Client: The target is large ribosomal subunit protein uL22 from Leptospira biflexa serovar Patoc.

Target sequence: MMEAKAVGKHLRISARKARLVADEVRGYDYKEAIDILRFTNKAASSMIINLLNSAVANAIQMNESLDPNSLFVKKIYVDDGPIMKRFRPRARGRASRIRKRLSHITVVVSEIEKKVS

Starting minibinder: PPDDYEEDKAELREIFQGLLAEVKNGEDLEKILDKAEGYAILAEDFYEESKDPEFKKLIAMLKKLIAKLKKALQ

In silico complex, binder last:
């Protein structure tokens, strides 16, 4: 059973925000995942659409006769990127300062398992 | 409380020294490169917020390390 992946490194989004969107599409067929993401109006949606399309393109490169509609989101996960430690206590009135966070998103697509008849 | 970025600058200096130590100890150069690239991005964000020239110096040091690591990995 073939699988292909795409990795987005150093994406400017917190891992928490990215995981919320990733969880919405895990396990869905490629086409359904794209539809979900297009109706999800979040910053991570466009990032995951791009990665999903890249993973499918990689799969087609490995097997040119592959039907993209036979693929599903086998894995999608978010790793924290580099983060600086907190050296300052959180303080009430600390205006607008937000720690800068990067994330890595990995998307793995695989062929849909044949159903047992 | 006022934000003078002194703790962030100190943390980045420590991070950079740690990356140099990882290279000296023969650790995984691909992982070191990944860290260096991420910290350079964060340091640029701190520079844009603060305009403190020390962040610009830190960015330059990280970019030199990144270039050296990329060459070593070819």
């Amino acid at each position: 059973m073939m699988e292909a992946k795409a990795v987005g490194k150093h994406l400017r989004i917190s891992a928490r925000k990215a995981r919320l969107v990733a969880d919405e599409v895990r396990g869905y067929d490629y086409k359904e995942a794209i539809d979900i993401l297009r109706f999800t109006n979040k910053a991570a949606s466009s990032m995951i659409i791009n990665l999903l399309n890249s993973a499918v393109a990689n799969a087609i490169q490995m097997n040119e006769s592959l039907d993209p509609n036979s693929l599903f989101v086998k894995k999608i996960y978010v790793d924290d990127g580099p983060i600086m430690k907190r050296f300052r206590p959180r303080a009430r009135g600390r205006a607008s300062r937000i720690r800068k966070r990067l994330s890595h998103i990995t998307v793995v697509v695989s062929e849909i398992e044949k159903k047992v008849s | 409380p006022p934000d003078d970025y002194e703790e962030d600058k100190a943390e980045l200096r420590e991070i950079f020294q740690g990356l140099l130590a990882e290279v000296k100890n023969g650790e995984d150069l691909e992982k070191i490169l990944d860290k260096a690239e991420g910290y350079a991005i964060l340091a640029e964000d701190f520079y844009e917020e603060s305009k403190d020239p020390e962040f610009k110096k830190l960015i330059a040091m990280l970019k030199k390390l990144i270039a050296k690591l990329k060459k070593a990995l070819q």

Consultant: All structures and outcomes here are computed predictions, untested by experiment.

Client: What happens with Tyr5Trp and Glu11Trp in the binder?

Consultant: The variant is a poorer predicted binder, with no reliable placement on the target. Tyr5 only grazes target Arg97, but Glu11 lies against target Met84 and Lys85 and hydrogen-bonds to the Lys85 backbone. A bulky indole may not fit there, though either substitution could be responsible.

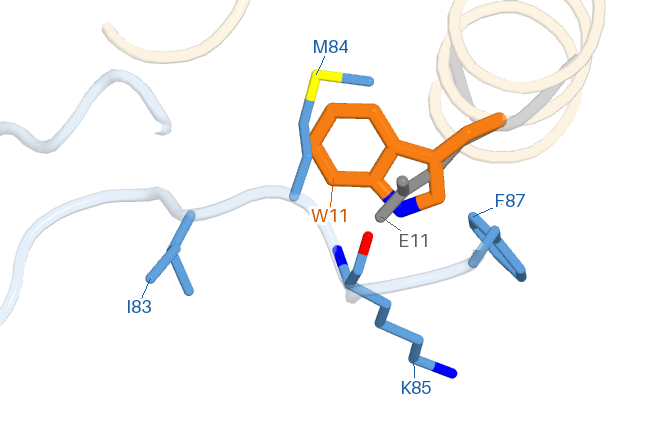
Glu11Trp overlaid on the earlier pose near Met84 and Lys85, with the old side chain gray, the new orange and target residues blue. These views use one predicted model apiece and draw its polar contacts as dashes; the discussion ignores those that don't recur across predictions.

Client: And Tyr5Lys, Asp45Thr and Phe46Gln?

Consultant: The calculation disfavors them and leaves the pose uncertain. Threonine cannot replace Asp45's salt bridge to target Arg12, and polar glutamine probably covers target Met84 less well than Phe46 does.

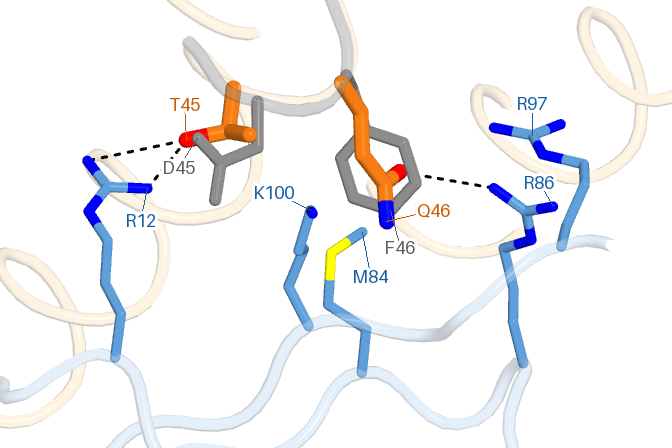
Phe46Gln and Asp45Thr with target Arg12, Met84 and Lys100.

Client: What about Glu7Asp?

Consultant: It is predicted to be neutral, so the baseline stays. Glu7 rests on target Arg88 and hydrogen-bonds to its backbone, while the shorter aspartate hardly reaches it. That contact seems dispensable.

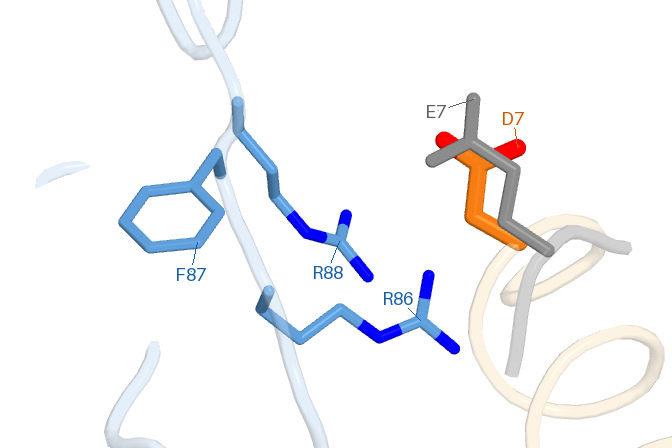
Glu7Asp beside target Arg86, Phe87 and Arg88.

Client: Asp3Tyr, Glu11Val and Asp45Tyr together?

Consultant: Predicted affinity is lower, and no dependable pose emerges. The binder gives up Asp3's salt bridges to target Arg88 and Arg97 and Asp45's to Arg12, while valine's side chain cannot hydrogen-bond to target Lys85. Their separate costs are unknown.

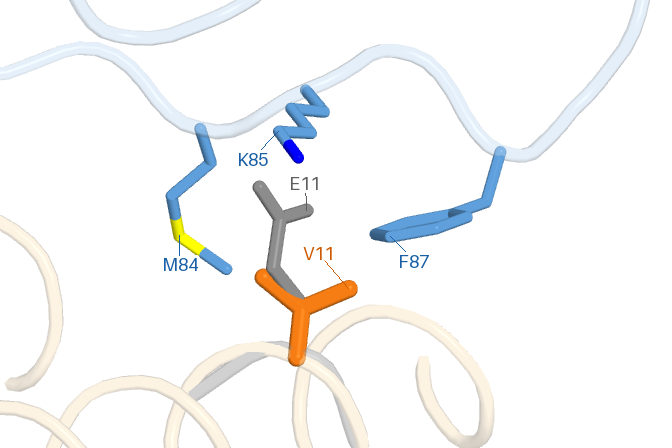
Glu11Val overlaid on the earlier pose near target Met84 and Lys85.

Client: How do Asp8Trp and Glu37Ser fare?

Consultant: They come out behind in the prediction, without a settled pose. Tryptophan removes the charge pairing Asp8 with target Arg97, and serine may be too short to lie against target His10 as Glu37 does.

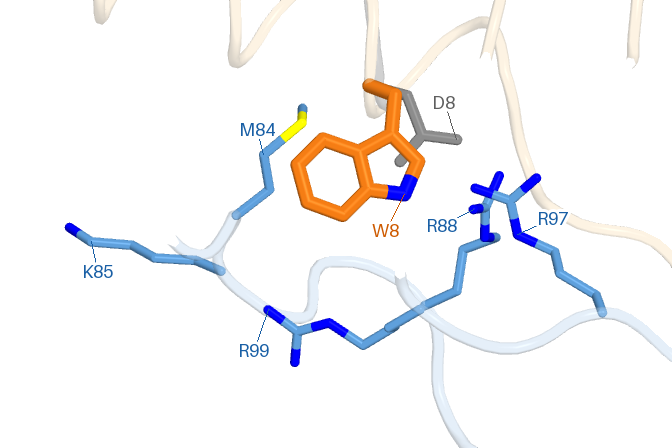
Asp8Trp overlaid on the earlier pose near target Arg97 and Arg99.

Client: Suppose the step is Asp8Glu.

Consultant: Predicted affinity is about the same, and Asp8 stays. The longer acid trades target Arg97 for a salt bridge with Arg86, lies against Arg86 and Phe87, and hydrogen-bonds to the Phe87 backbone. Binder Asp3 also loses Arg97, so gains and losses may cancel.

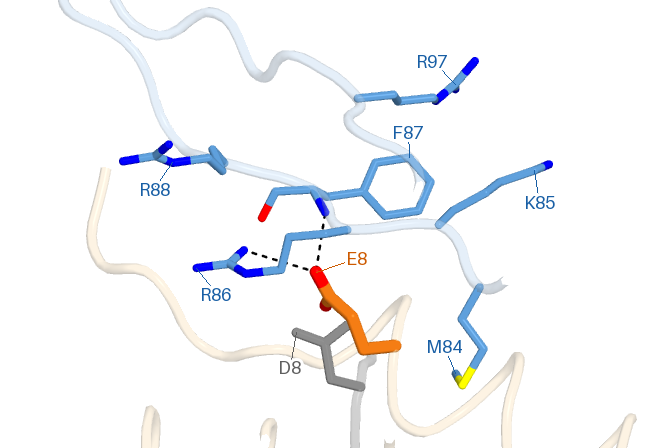
Asp8Glu among target Arg86, Phe87 and Arg97.

Client: And Asp8Glu with Glu11Gln and Asp34Tyr?

Consultant: This combination is predicted to be deleterious, and its placement is unclear. Asp34 forms a salt bridge with target Lys9 and hydrogen bonds with His10, an arrangement a large, uncharged ring could disrupt. Asp8Glu is neutral alone, which points to the other substitutions or their combination.

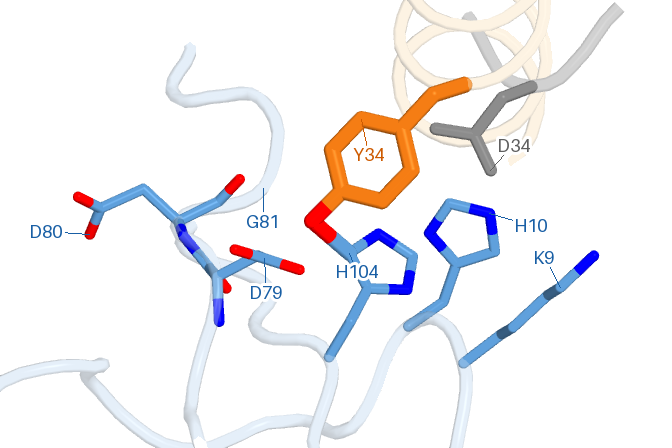
Asp34Tyr near target Lys9, His10 and His104.

Client: What does Glu11Gln do alone?

Consultant: It gives a far better predicted binder and becomes the baseline. Gln11 keeps the contact with target Met84 and the hydrogen bond to the Lys85 backbone, though it no longer rests on Lys85. Binder Glu7 gains a salt bridge to target Arg86, while Asp3 loses one to Arg97. A neutral amide may sit more comfortably against methionine than a charge does, and it can donate hydrogen bonds as well as accept them.

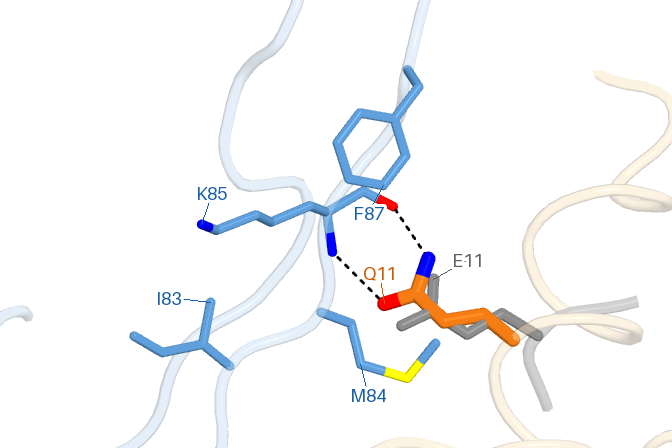
Glu11Gln beside target Met84 and Lys85.

Client: What about adding Pro1Ser and Leu42Phe?

Consultant: The calculation favors the pair, and both enter the baseline. Leu42, on the second helix, touches target Pro82, Met84, Lys100 and Leu102; phenylalanine adds Ile83 and Arg101. The broader ring plausibly covers this strand surface better. Position 1 makes no lasting target contact either way, so Phe42 is the likelier cause, though this step does not isolate it.

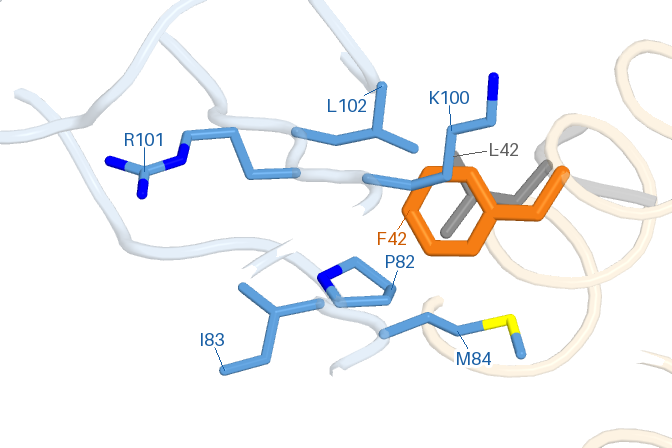
Leu42Phe against target Pro82, Met84, Lys100 and Leu102.

Client: And Phe42Val?

Consultant: Predicted affinity is much lower. Valine keeps target Met84, Lys100 and Leu102 but loses Pro82, Ile83 and Arg101. Being hydrophobic is apparently not enough here without size.

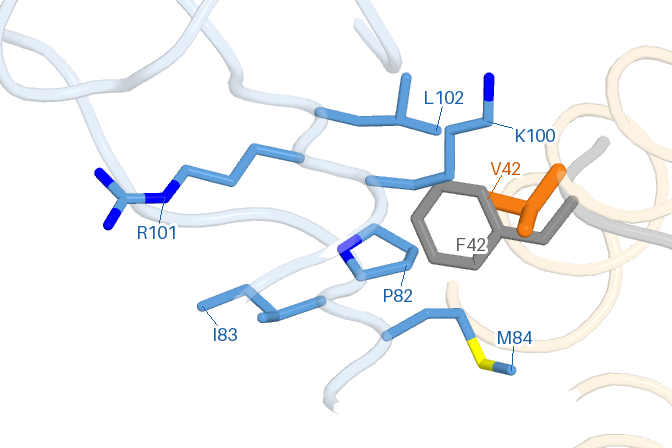
Phe42Val with target Pro82, Ile83, Met84 and Leu102.

Client: How about Asp3Asn, Asp8Ala and Leu12Arg?

Consultant: They come out far behind in the prediction, and the binder shifts. In this baseline both aspartates pair with target Arg86 and Arg99, and Leu12 touches target Met84. None of the replacements holds a target contact. Removing two acids and adding a base probably suits this positive surface poorly.

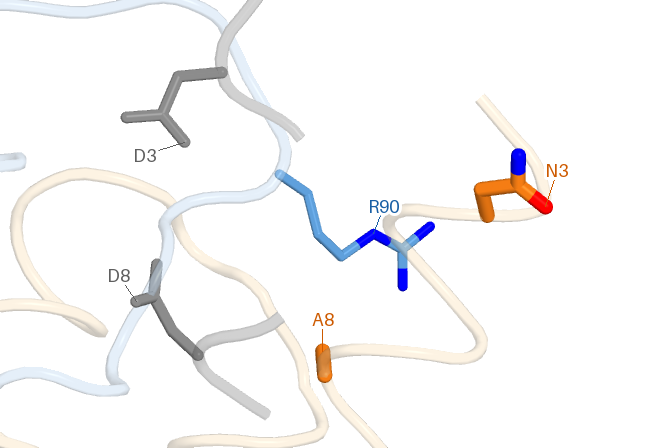
Asp8Ala and Asp3Asn with target Arg90, the old binder overlaid on the new pose.

Client: What does Ile59Ala do?

Consultant: The prediction is essentially unchanged, so it is not adopted. Neither side chain, on the third helix, makes steady contact with the target, although binder Asp8 stops resting against target Arg99.

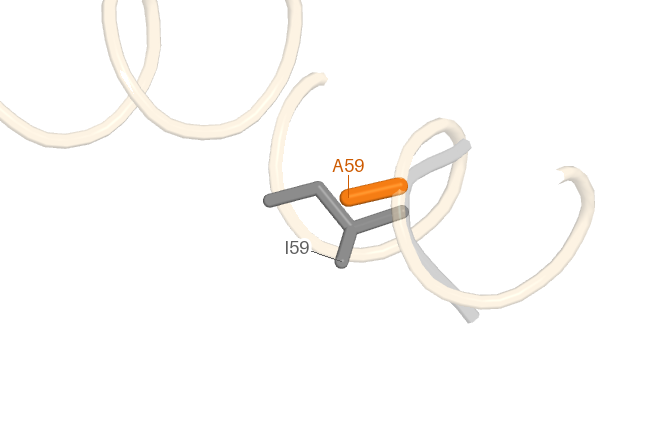
Ile59Ala, with no target residue near enough to draw.

Client: And Glu37Tyr, Ile59Ala and Lys68Glu together?

Consultant: They are predicted to be beneficial, and all three join the baseline. Tyr37 lies against target His10 as the glutamate does, perhaps offering the imidazole a better, flatter surface. Positions 59 and 68 stay off the interface, though Glu68 makes the binder more negative toward a basic target. Binder Asp4 also gains a salt bridge to target Arg97 and contact with Arg99. Ile59Ala is neutral alone, but no single substitution can take the credit.

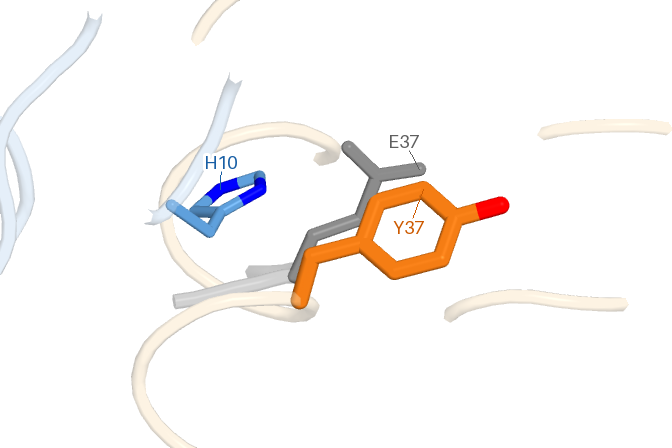
Glu37Tyr beside target His10.

Client: What about Glu7Met, Asp8Trp and Tyr37Asp?

Consultant: The result is a much poorer predicted binder with no trustworthy pose. It removes the acids through which Glu7 holds target Arg86 and Asp8 holds Arg86 and Arg99, along with the ring against target His10. Any of these losses could contribute.

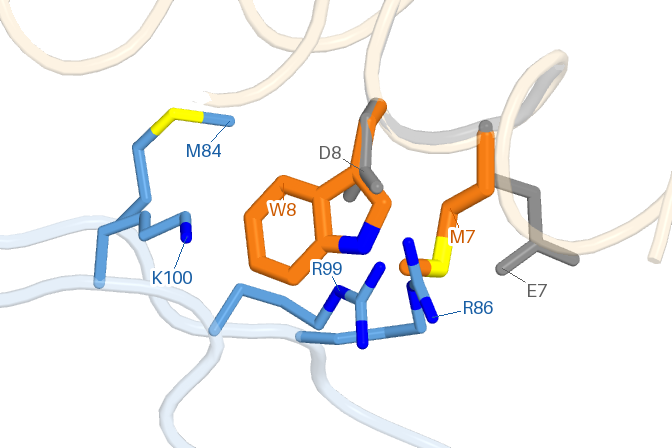
Asp8Trp and Glu7Met overlaid on the earlier pose near target Arg86 and Arg99.

Client: And Phe42Glu?

Consultant: The calculation strongly disfavors it and cannot place the binder with confidence. Target Lys100 and Arg101 are nearby, but Phe42 also covers nonpolar Pro82, Ile83, Met84 and Leu102, where burying a carboxylate is probably costly.

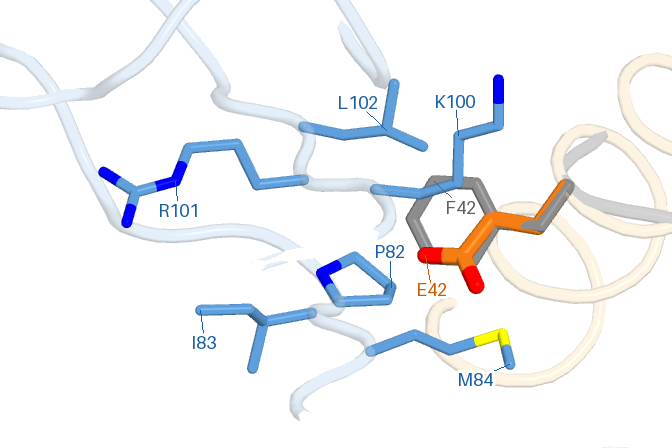
Phe42Glu overlaid on the earlier pose near target Pro82, Met84 and Lys100.

Client: What happens with Asp8Ala alone?

Consultant: Predicted affinity falls sharply. The salt bridges to target Arg86 and Arg99 vanish, and alanine only brushes target Met84. Binder Asp4 and Phe46 also stop lying against Arg99, and new contacts with target Phe87 do not compensate. Since glutamate is tolerated here in an earlier baseline, the charge seems to be what matters.

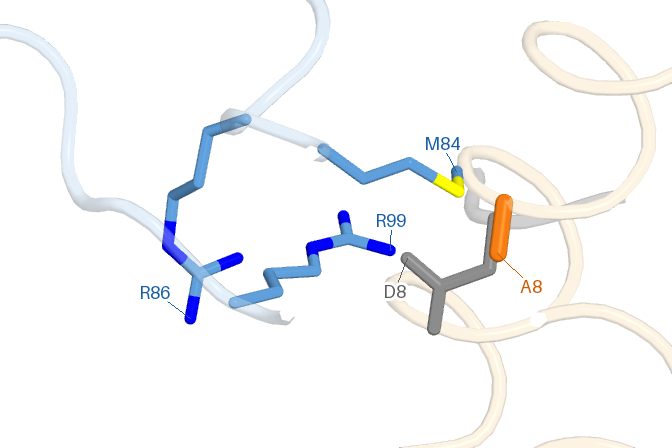
Asp8Ala near target Met84, Arg86 and Arg99.

Client: And Asp4Glu, Glu7Lys and Asp34Ser?

Consultant: They come out about level in the prediction, so the baseline stands. Glu4 keeps the salt bridges to target Arg86 and Arg97. Lys7 still rests on Arg86 but loses its salt bridge and sits near the like charge of target Arg88. Ser34 drops the links to target Lys9 and His104, keeping only a backbone hydrogen bond to His10. The contacts do not explain why this costs so little.

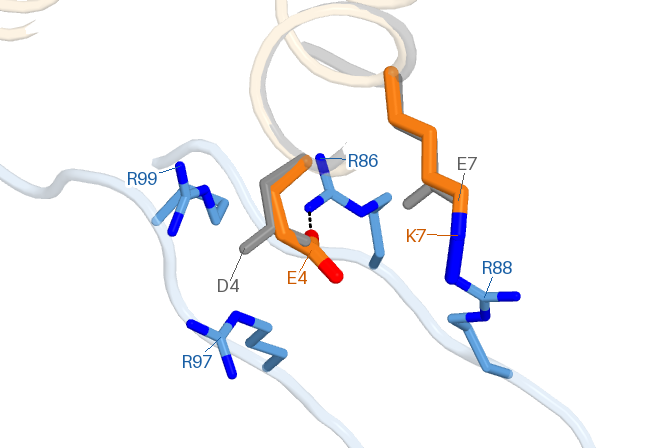
Asp4Glu and Glu7Lys among target Arg86, Arg88, Arg97 and Arg99.

Client: Which design is best overall?

Consultant: The one carrying Pro1Ser, Glu11Gln, Glu37Tyr, Leu42Phe, Ile59Ala and Lys68Glu. It is a far better predicted binder than the start, with a confidently modelled interface.

Its sequence: SPDDYEEDKAQLREIFQGLLAEVKNGEDLEKILDKAYGYAIFAEDFYEESKDPEFKKLAAMLKKLIAELKKALQ

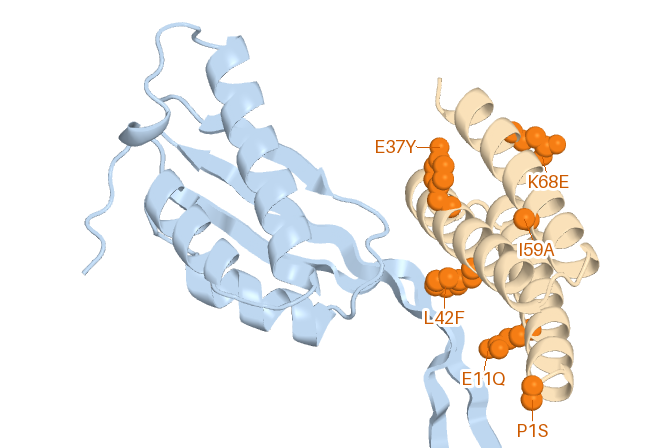
The final complex, with the target pale blue, the binder pale orange and side chains that differ from the start as orange spheres.

Client: So what does this target want from a binder?

Consultant: The predictions favor a nonpolar center flanked by acids. Binder position 42 does best with a large hydrophobic ring over the target strands bearing Pro82, Met84 and Leu102, with Leu12, Tyr39, Ile41 and Phe46 packing around it. At 11, neutral glutamine is favored, touching target Met84 and hydrogen-bonding to the Lys85 backbone.

On the first helix, position 8 needs an acid for target Arg86 and Arg99, supported by Asp4, while position 7 seems more forgiving. On the second, Asp45 and Glu49 pair with target Arg12 and Lys100, and Asp34 and Tyr37 meet target His10, though none of these is varied alone.

The calculation argues against a small or charged side chain at 42 and against losing the charge at 8. Tryptophan at 8 or 11 and replacements for Asp45 also merit caution, although they appear only in disfavored combinations.